# A minibinder against a cupin domain-containing protein

The target was a cupin domain-containing protein from Bacteroidota.

Target sequence: MRCSFIHHGFCSHYVLCLYVTFEPGARSHWHSHPGGQMLLAIGGIGYYQERGKSIQILQKGDVVKCPPNVPHWHGASPAVAFMQVVITPNTATGRVTWMKPVTDMECANVKK

Starting binder, 64 residues: PPIDPRKLGRVVRDVVEEAKILAEEVEFEEVRVREEGDYVVIQVPVGKEGRVHVTWYVPKTFLQ

This is the structural model for those sequences.
Amino acid sequence: MRCSFIHHGFCSHYVLCLYVTFEPGARSHWHSHPGGQMLLAIGGIGYYQERGKSIQILQKGDVVKCPPNVPHWHGASPAVAFMQVVITPNTATGRVTWMKPVTDMECANVKK
Amino acid sequence: PPIDPRKLGRVVRDVVEEAKILAEEVEFEEVRVREEGDYVVIQVPVGKEGRVHVTWYVPKTFLQ
């Protein structure tokens, strides 16, 4: 379903709001969204990284807004699952661009 | 009123497309659809060994 106008709440037809659960150690591939993306951490311990930045640790209540076309990944910490709500606005502007998988080495750079 | 299969089909398609954002491959035989109270629950296991789960809770009123 597509919404050409925001009036009367029709814009919600272009916004996907999904629950995503990562088992411990599970993670997405590197990817980007032409319309941007928002992540709301709702439980557990998650990792989020934009290309060129350090990994952010996410816990319940944390919100991330990924700008349009910025490569990123997200997933669970090695020992604790991660639950998030993903909000993908303005899907009419294009499809997600998938990139390479996140390596174990890249994920381990969060360790302290 | 009963769930409209055309509306359900569109919603399932949207969930699968979003799940592909998290992984390269999603097979339709792995998509799970069930009713829970006033909601239809659509769940797609994705990624290596299906360890990432994408779930959408859709009010039945959206599908009727």

All structures and outcomes here were computed, and none was tested in the laboratory.

## The binder's helix and the loop after it

The first trial, E24D, left the calculation indifferent. The edit shortened an acidic side chain in a binder loop while keeping its charge. The model could not place the binder reliably with either residue, and the starting design remained the current lead.

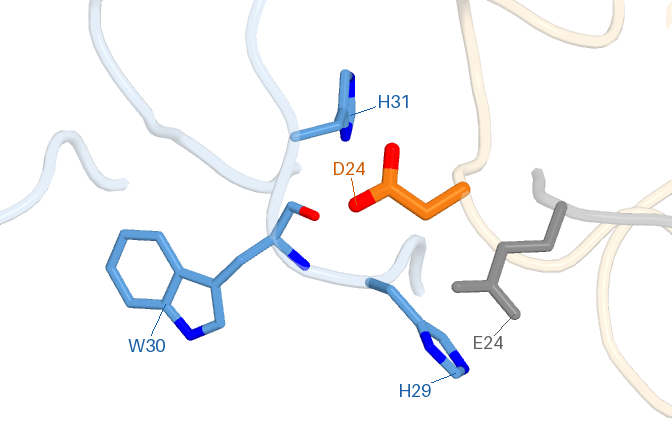
E24D near target H29, W30 and H31, with the old binder laid onto the new pose; in the close-ups the old side chain is gray, the new one orange and the target's residues blue. These views use one predicted model apiece and draw its polar contacts as dashes; some don't hold up in repeat predictions, and the text doesn't count them.

E17Y, in trial 2, was likewise neither favored nor disfavored. An aromatic ring replaced a carboxylate on the binder's helix, but the binder still had no settled position on the target, and the edit was dropped.

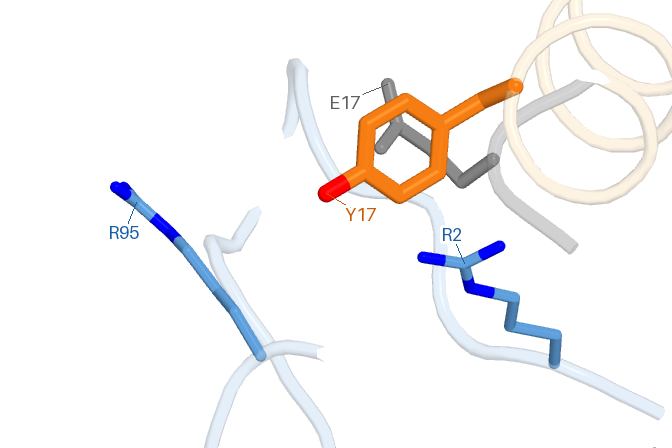
E17Y with target R2 and R95.

## The third strand and the helix

Trial 3 made W56M, which the calculation favored. With methionine at this position in its third strand, the binder took up a defined pose, and the new side chain lay against L16 and L18 of a target strand. A slender, flexible hydrophobic chain can probably adapt to these leucines more readily than a broad, rigid indole. This design became the current lead.

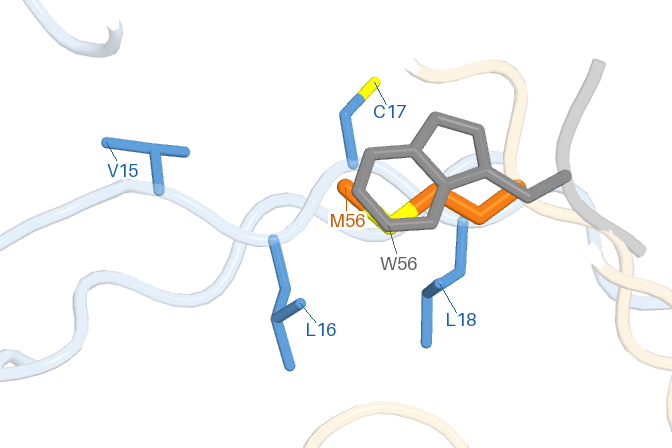
W56M beside target V15, L16, C17 and L18.

In trial 4, I21F/E24D/F62L made no appreciable difference. On the binder's helix, I21 had rested against target H31, V96 and W98, whereas phenylalanine met R95 and V96. Binder D24 made fuller contact with target H29 than the glutamate had, and binder residue 62 moved from target I6 to F5. These exchanges brought no net gain and were not kept.

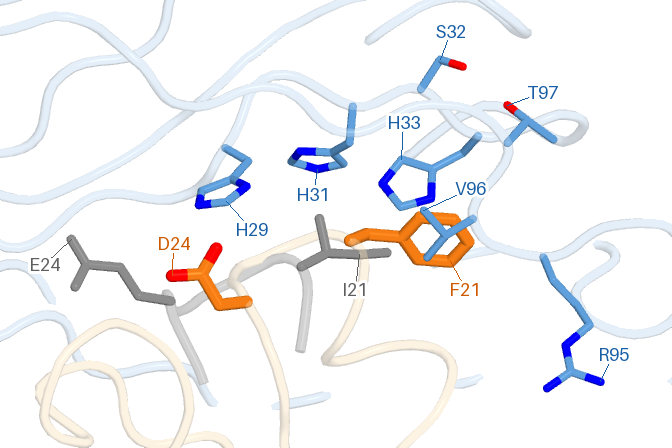
I21F and E24D among target H29, H31, R95 and V96.

The calculation favored I21V/G50K in trial 5. The smaller valine kept target H31 and V96 but no longer reached W98, while the loop lysine, like the glycine before it, only grazed target E23. The larger changes lay elsewhere, because the pose shifted. Binder E18 gained contact and a hydrogen bond with target T88, binder L22 reached target S28, and binder H53 lost its side-on contact with target T21. Neither edit could be credited separately, and both joined W56M in the current lead.

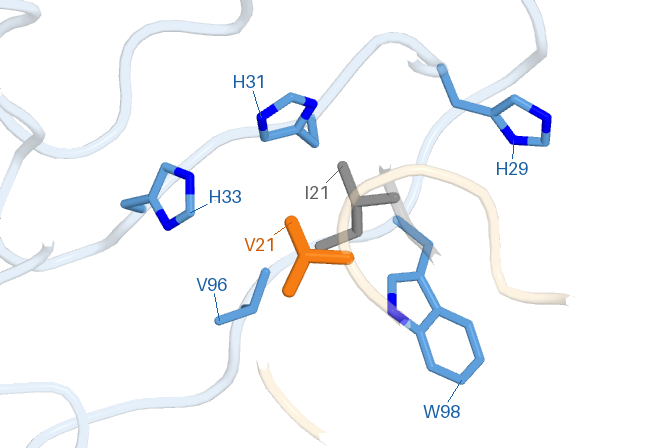
I21V with target H29, H31, V96 and W98.

## Helix position 18 and strand position 56

Trial 6, E18R, was disfavored. The binder's glutamate had laid its carbon chain against target L16 and L18 while touching and hydrogen bonding to T88. Arginine kept the leucines but lost T88, and contacts from binder V15 to target L18 and from binder A23 to target H29 also disappeared. With target R95 nearby, an acidic tip plausibly suited this site better than a long, positive one.

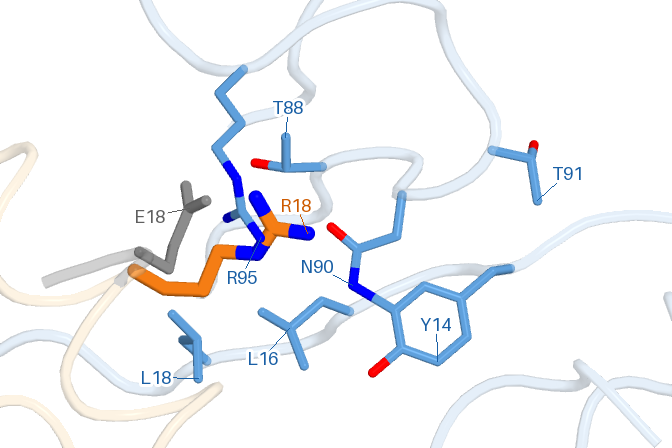
E18R with target L16, L18, T88 and R95.

E24A/M56E was also disfavored by the calculation, in trial 7. The alanine found target W98, where binder E24 had had no lasting partner. Glutamate at 56 still touched target L18, but it brought a charge to a greasy surface, which may have been costly. The binder also lost the contacts of its E18 with target T88 and its A23 with target H29.

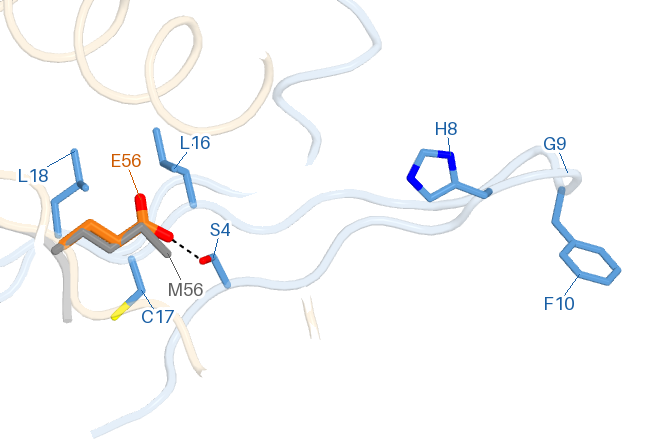
M56E near target L16, C17 and L18.

Trial 8 combined E18K/Y57G and was strongly disfavored. Like arginine, lysine at binder position 18 retained target L16 and L18 and gave up T88. Binder Y57 had made no persistent contact, and its replacement only brushed target F5, H8 and G9. Glycine tends to destabilize strands, so it may have added to the cost of the charge reversal.

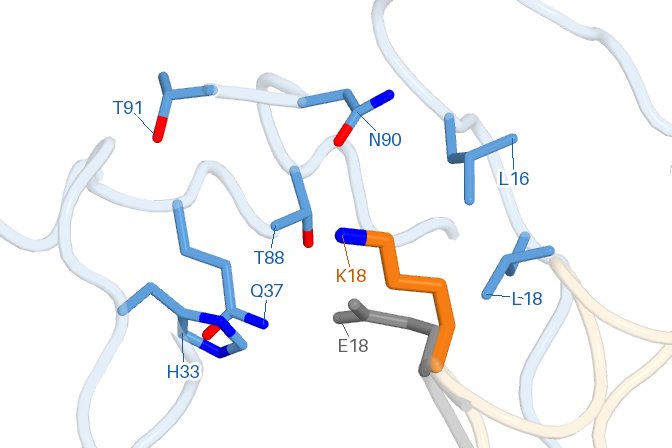
E18K with target L16, L18 and T88.

M56Y, alone in trial 9, was heavily disfavored. The methionine had lain against target L18, and with tyrosine the binder no longer had a dependable pose. Together with the original tryptophan, this suggested that the site accommodated large aromatic rings poorly.

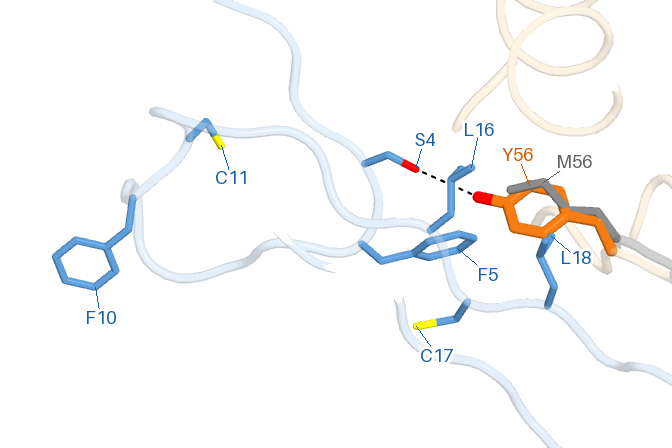
M56Y near target F5, F10, L16 and L18.

## The helix face and the paired strands

In trial 10, the calculation strongly disfavored K20L/E24K/V52R. In the current lead, binder K20 had only skimmed target W98 and binder E24 had lacked a regular partner, but binder V52 had sat against the ring of target F22. The variant could not be placed with confidence. A long, charged arginine at that hydrophobic contact was a likely cause, although it was not tested alone.

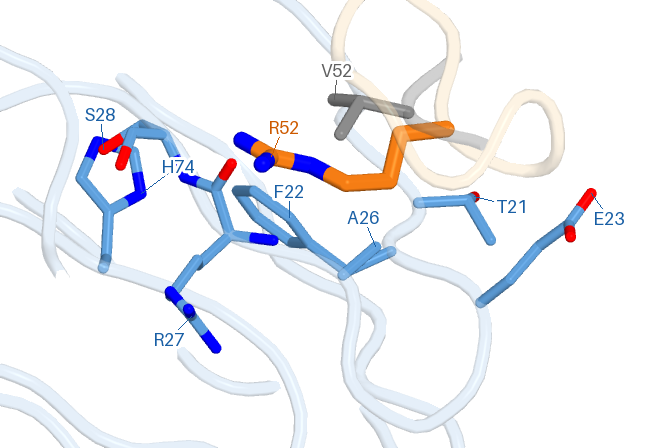
V52R near target T21, F22 and E23, with the variant laid onto the earlier design's pose.

V15W/E18Y/L22Q, in trial 11, was also disfavored by a wide margin. All the edited residues had faced the target from the binder's helix: V15 met target L18, E18 met the target's leucines and T88, and L22 touched target S28 while its backbone hydrogen bonded to H29. No reliable pose survived. The added rings may have crowded the helix away, and glutamine also made this face more polar.

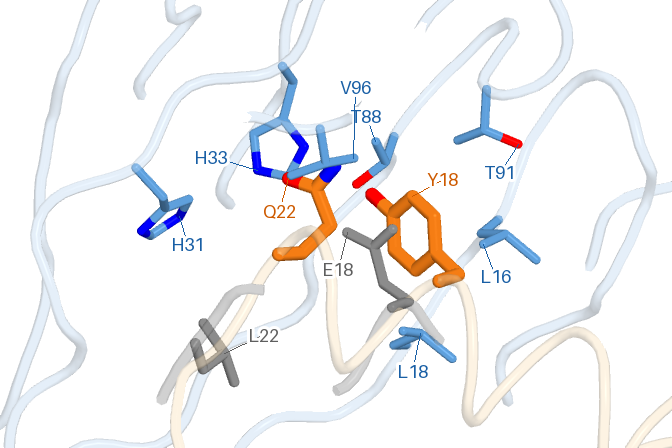
E18Y and L22Q near target L16, L18, H31 and T88, with the variant laid onto the earlier design's pose.

Trial 12 introduced V15K/R51Y/H53Y, which the calculation sharply disfavored. Binder R51 and H53 had paired through backbone hydrogen bonds with target E23 and T21, joining the two proteins strand to strand. R51 had also formed a salt bridge with target E23 and a hydrogen bond to the backbone of P24, while H53 had hydrogen bonded to E23. Tyrosines could not supply a positive charge for that glutamate, and lysine put a charge where binder V15 had met target L18. The pose became uncertain, with no one edit clearly responsible.

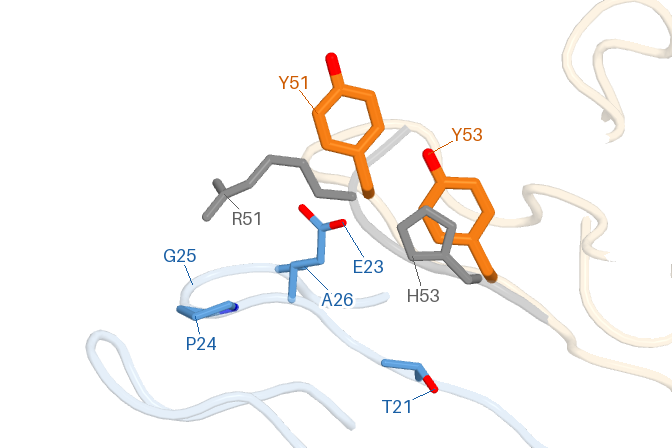
R51Y and H53Y beside target T21, E23 and P24.

## The binder's C-terminal end

E24Y/P59F/F62Y was disfavored in trial 13. Binder Y24 reached target W98, F59 lost the proline's faint contact with target F5, and Y62 lay against F5 as the phenylalanine had. Elsewhere, binder D14 gained a salt bridge with target R95, while binder A23 left target H29. This mixture of gains and losses did not clearly explain the result.

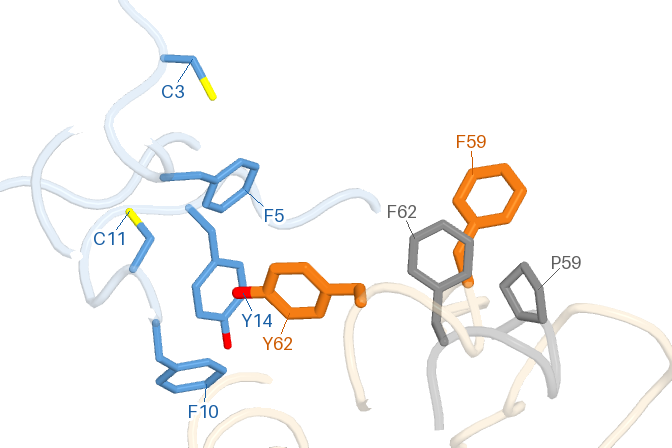
F62Y and P59F near target F5, F10 and Y14.

## Contacts along the target's central strand

Trial 14 tested V15K by itself, and the calculation disfavored it. The binder's valine had nestled against target L18, whereas lysine only grazed L16. The pose shifted, and binder E18 lost both target L18 and T88, including the hydrogen bond. A compact hydrophobic residue here apparently helped to seat the helix. The setback was smaller than in trial 12, suggesting that the tyrosines had done further harm there.

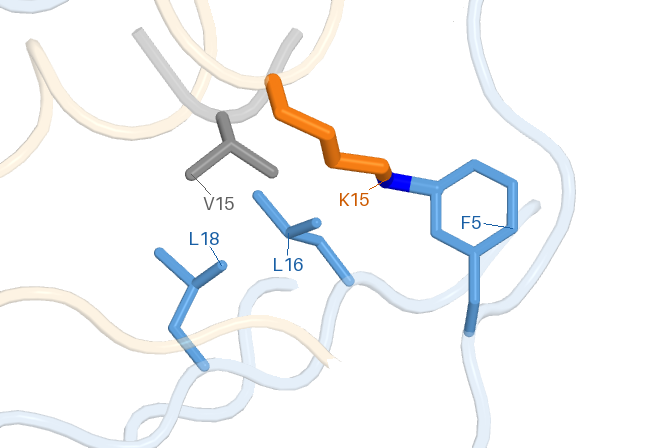
V15K with target F5, L16 and L18.

The calculation strongly disfavored D14F/A23L/R51N in trial 15. Binder D14 had lightly touched target L16, and binder A23 had sat against target H29. Both became bulkier, while asparagine removed the charge with which binder R51 had paired with target E23. The binder lost its defined placement, as it had when R51 was replaced before, though both losses involved other edits.

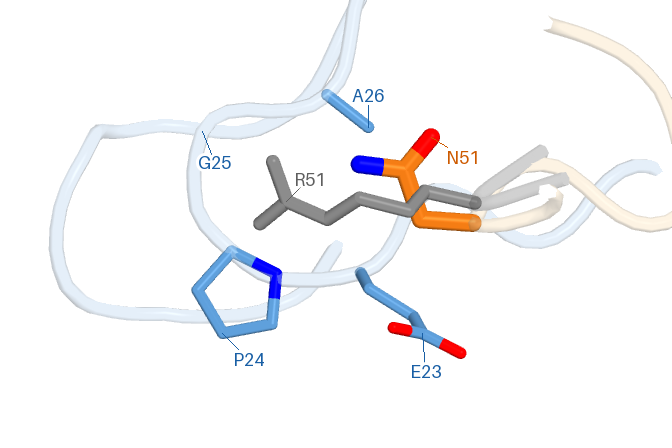
R51N with target E23, P24, G25 and A26.

V54M/M56L, in trial 16, was disfavored. Binder residue 54 kept target L18 and V20, and L56 added target F5 to its contact with L18. Binder Y57 even gained a backbone hydrogen bond with target C3. However, binder V15 left target L18, and binder L22 and A23 lost their hold on target H29. The reshaped strand surface may have displaced the helix, so hydrophobicity alone did not seem sufficient.

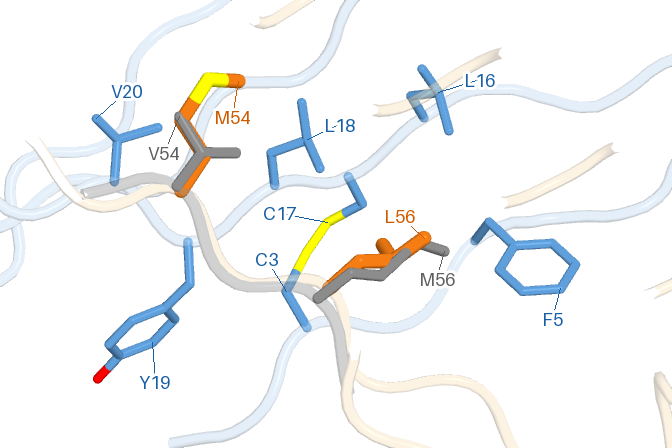
M56L and V54M with target C3, F5, L18 and V20.

Trial 17, L22H/A23S/V54E, was disfavored too. The histidine kept target S28 and a hydrogen bond to H29 and added F22, but the serine made weaker contact with H29 than alanine had. Binder V21 gained a backbone hydrogen bond with target H29, while binder E18 lost target T88. At binder position 54, glutamate retained target V20 but lost L18, consistent with a charge being poorly suited to this hydrophobic patch.

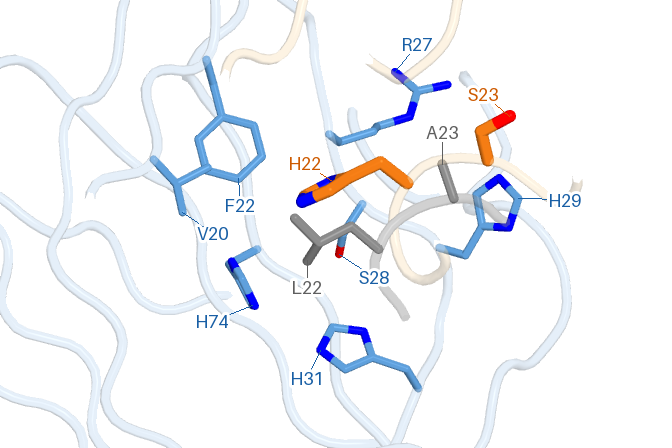
L22H and A23S near target F22, S28 and H29.

## The helix, the sheet and the loop at position 50

In trial 18, V21I/E30K/P45V was strongly favored by the calculation. The restored isoleucine touched target W98 as well as H31 and V96, and its backbone hydrogen bonded to H29. Binder D14 settled against target L16, binder L22 reached target F22, and the backbone of binder A23 hydrogen bonded to target H29. Binder E18 gave up target L16 and T88, so the T88 hydrogen bond was evidently dispensable.

Binder positions 30 and 45, in the first and second strands, made no sustained target contact before or after. Valine suits a strand better than proline and may have steadied the binder's sheet, but the gain could not be assigned to one edit. All three were carried into the current lead.

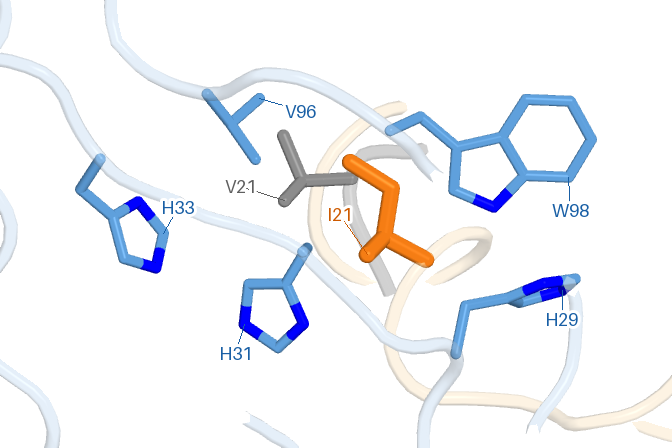
V21I with target H29, H31, V96 and W98.

E18L/K50E, in trial 19, was heavily disfavored. In the current lead, binder E18 had touched target L18 and formed a salt bridge with R95. Leucine contacted target L16, L18, T88 and R95 but could not pair charges. Binder K50 had lain against target G25 and A26, whereas glutamate only grazed the similarly charged target E23. Binder D14 also lost target L16. Poorer charge matching at either site may have outweighed the leucine's wider contact.

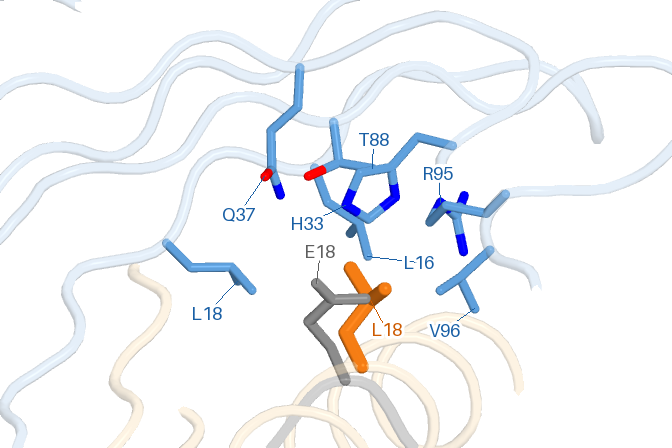
E18L with target L16, L18, T88 and R95.

## The interface as a whole

The best design was the one from trial 18. It differed from the start by E30K/P45V/G50K/W56M, was strongly favored over it, and had a confidently predicted interface.

Final binder: PPIDPRKLGRVVRDVVEEAKILAEEVEFEKVRVREEGDYVVIQVVVGKEKRVHVTMYVPKTFLQ

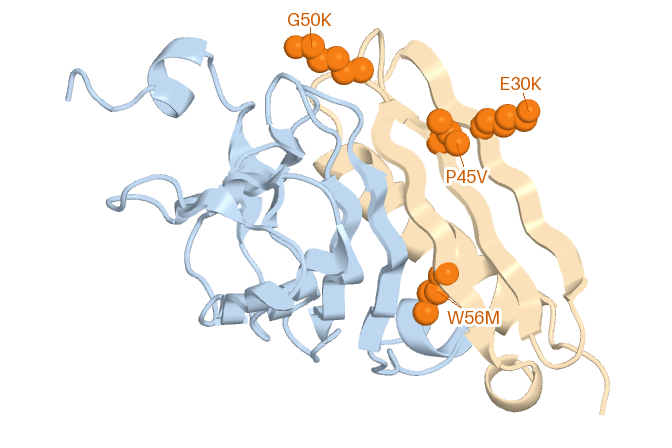
The whole final complex, with the target pale blue, the binder pale orange and the side chains that differ from the start as orange spheres.

The predictions favored a binder that paired a strand with the target and laid a helix alongside it. In the final model, the backbones of binder R51, H53 and T55 hydrogen bonded to target E23, T21 and Y19. Arginine at 51 and histidine at 53 were both kept beside the acidic target E23, although neither was varied alone.

The hydrophobic center, formed by target L16, L18, V20 and F22, was best met by nonpolar side chains of modest size: valine at binder positions 15, 52 and 54, leucine at 22 and flexible methionine at 56. Binder I21 covered target H31, V96 and W98 and, with the small A23, made backbone hydrogen bonds to target H29. Around the edge, acidic binder residues D14, E17 and E18 formed salt bridges with target R95, and binder E24 formed one with target R27. Binder K50 lay against target G25 and A26, binder V11 and F62 against target Y14, and binder Y57 against target Y19.

The clearest things to avoid, each disfavored as a single edit, were a large aromatic ring at binder position 56 and a positive charge at 15 or 18. Combined edits also argued, less firmly, against charges at 52, 54 or 56, the loss of R51 and an acidic residue at 50. Overall, the predictions favored a closely fitted hydrophobic center with complementary charges around it.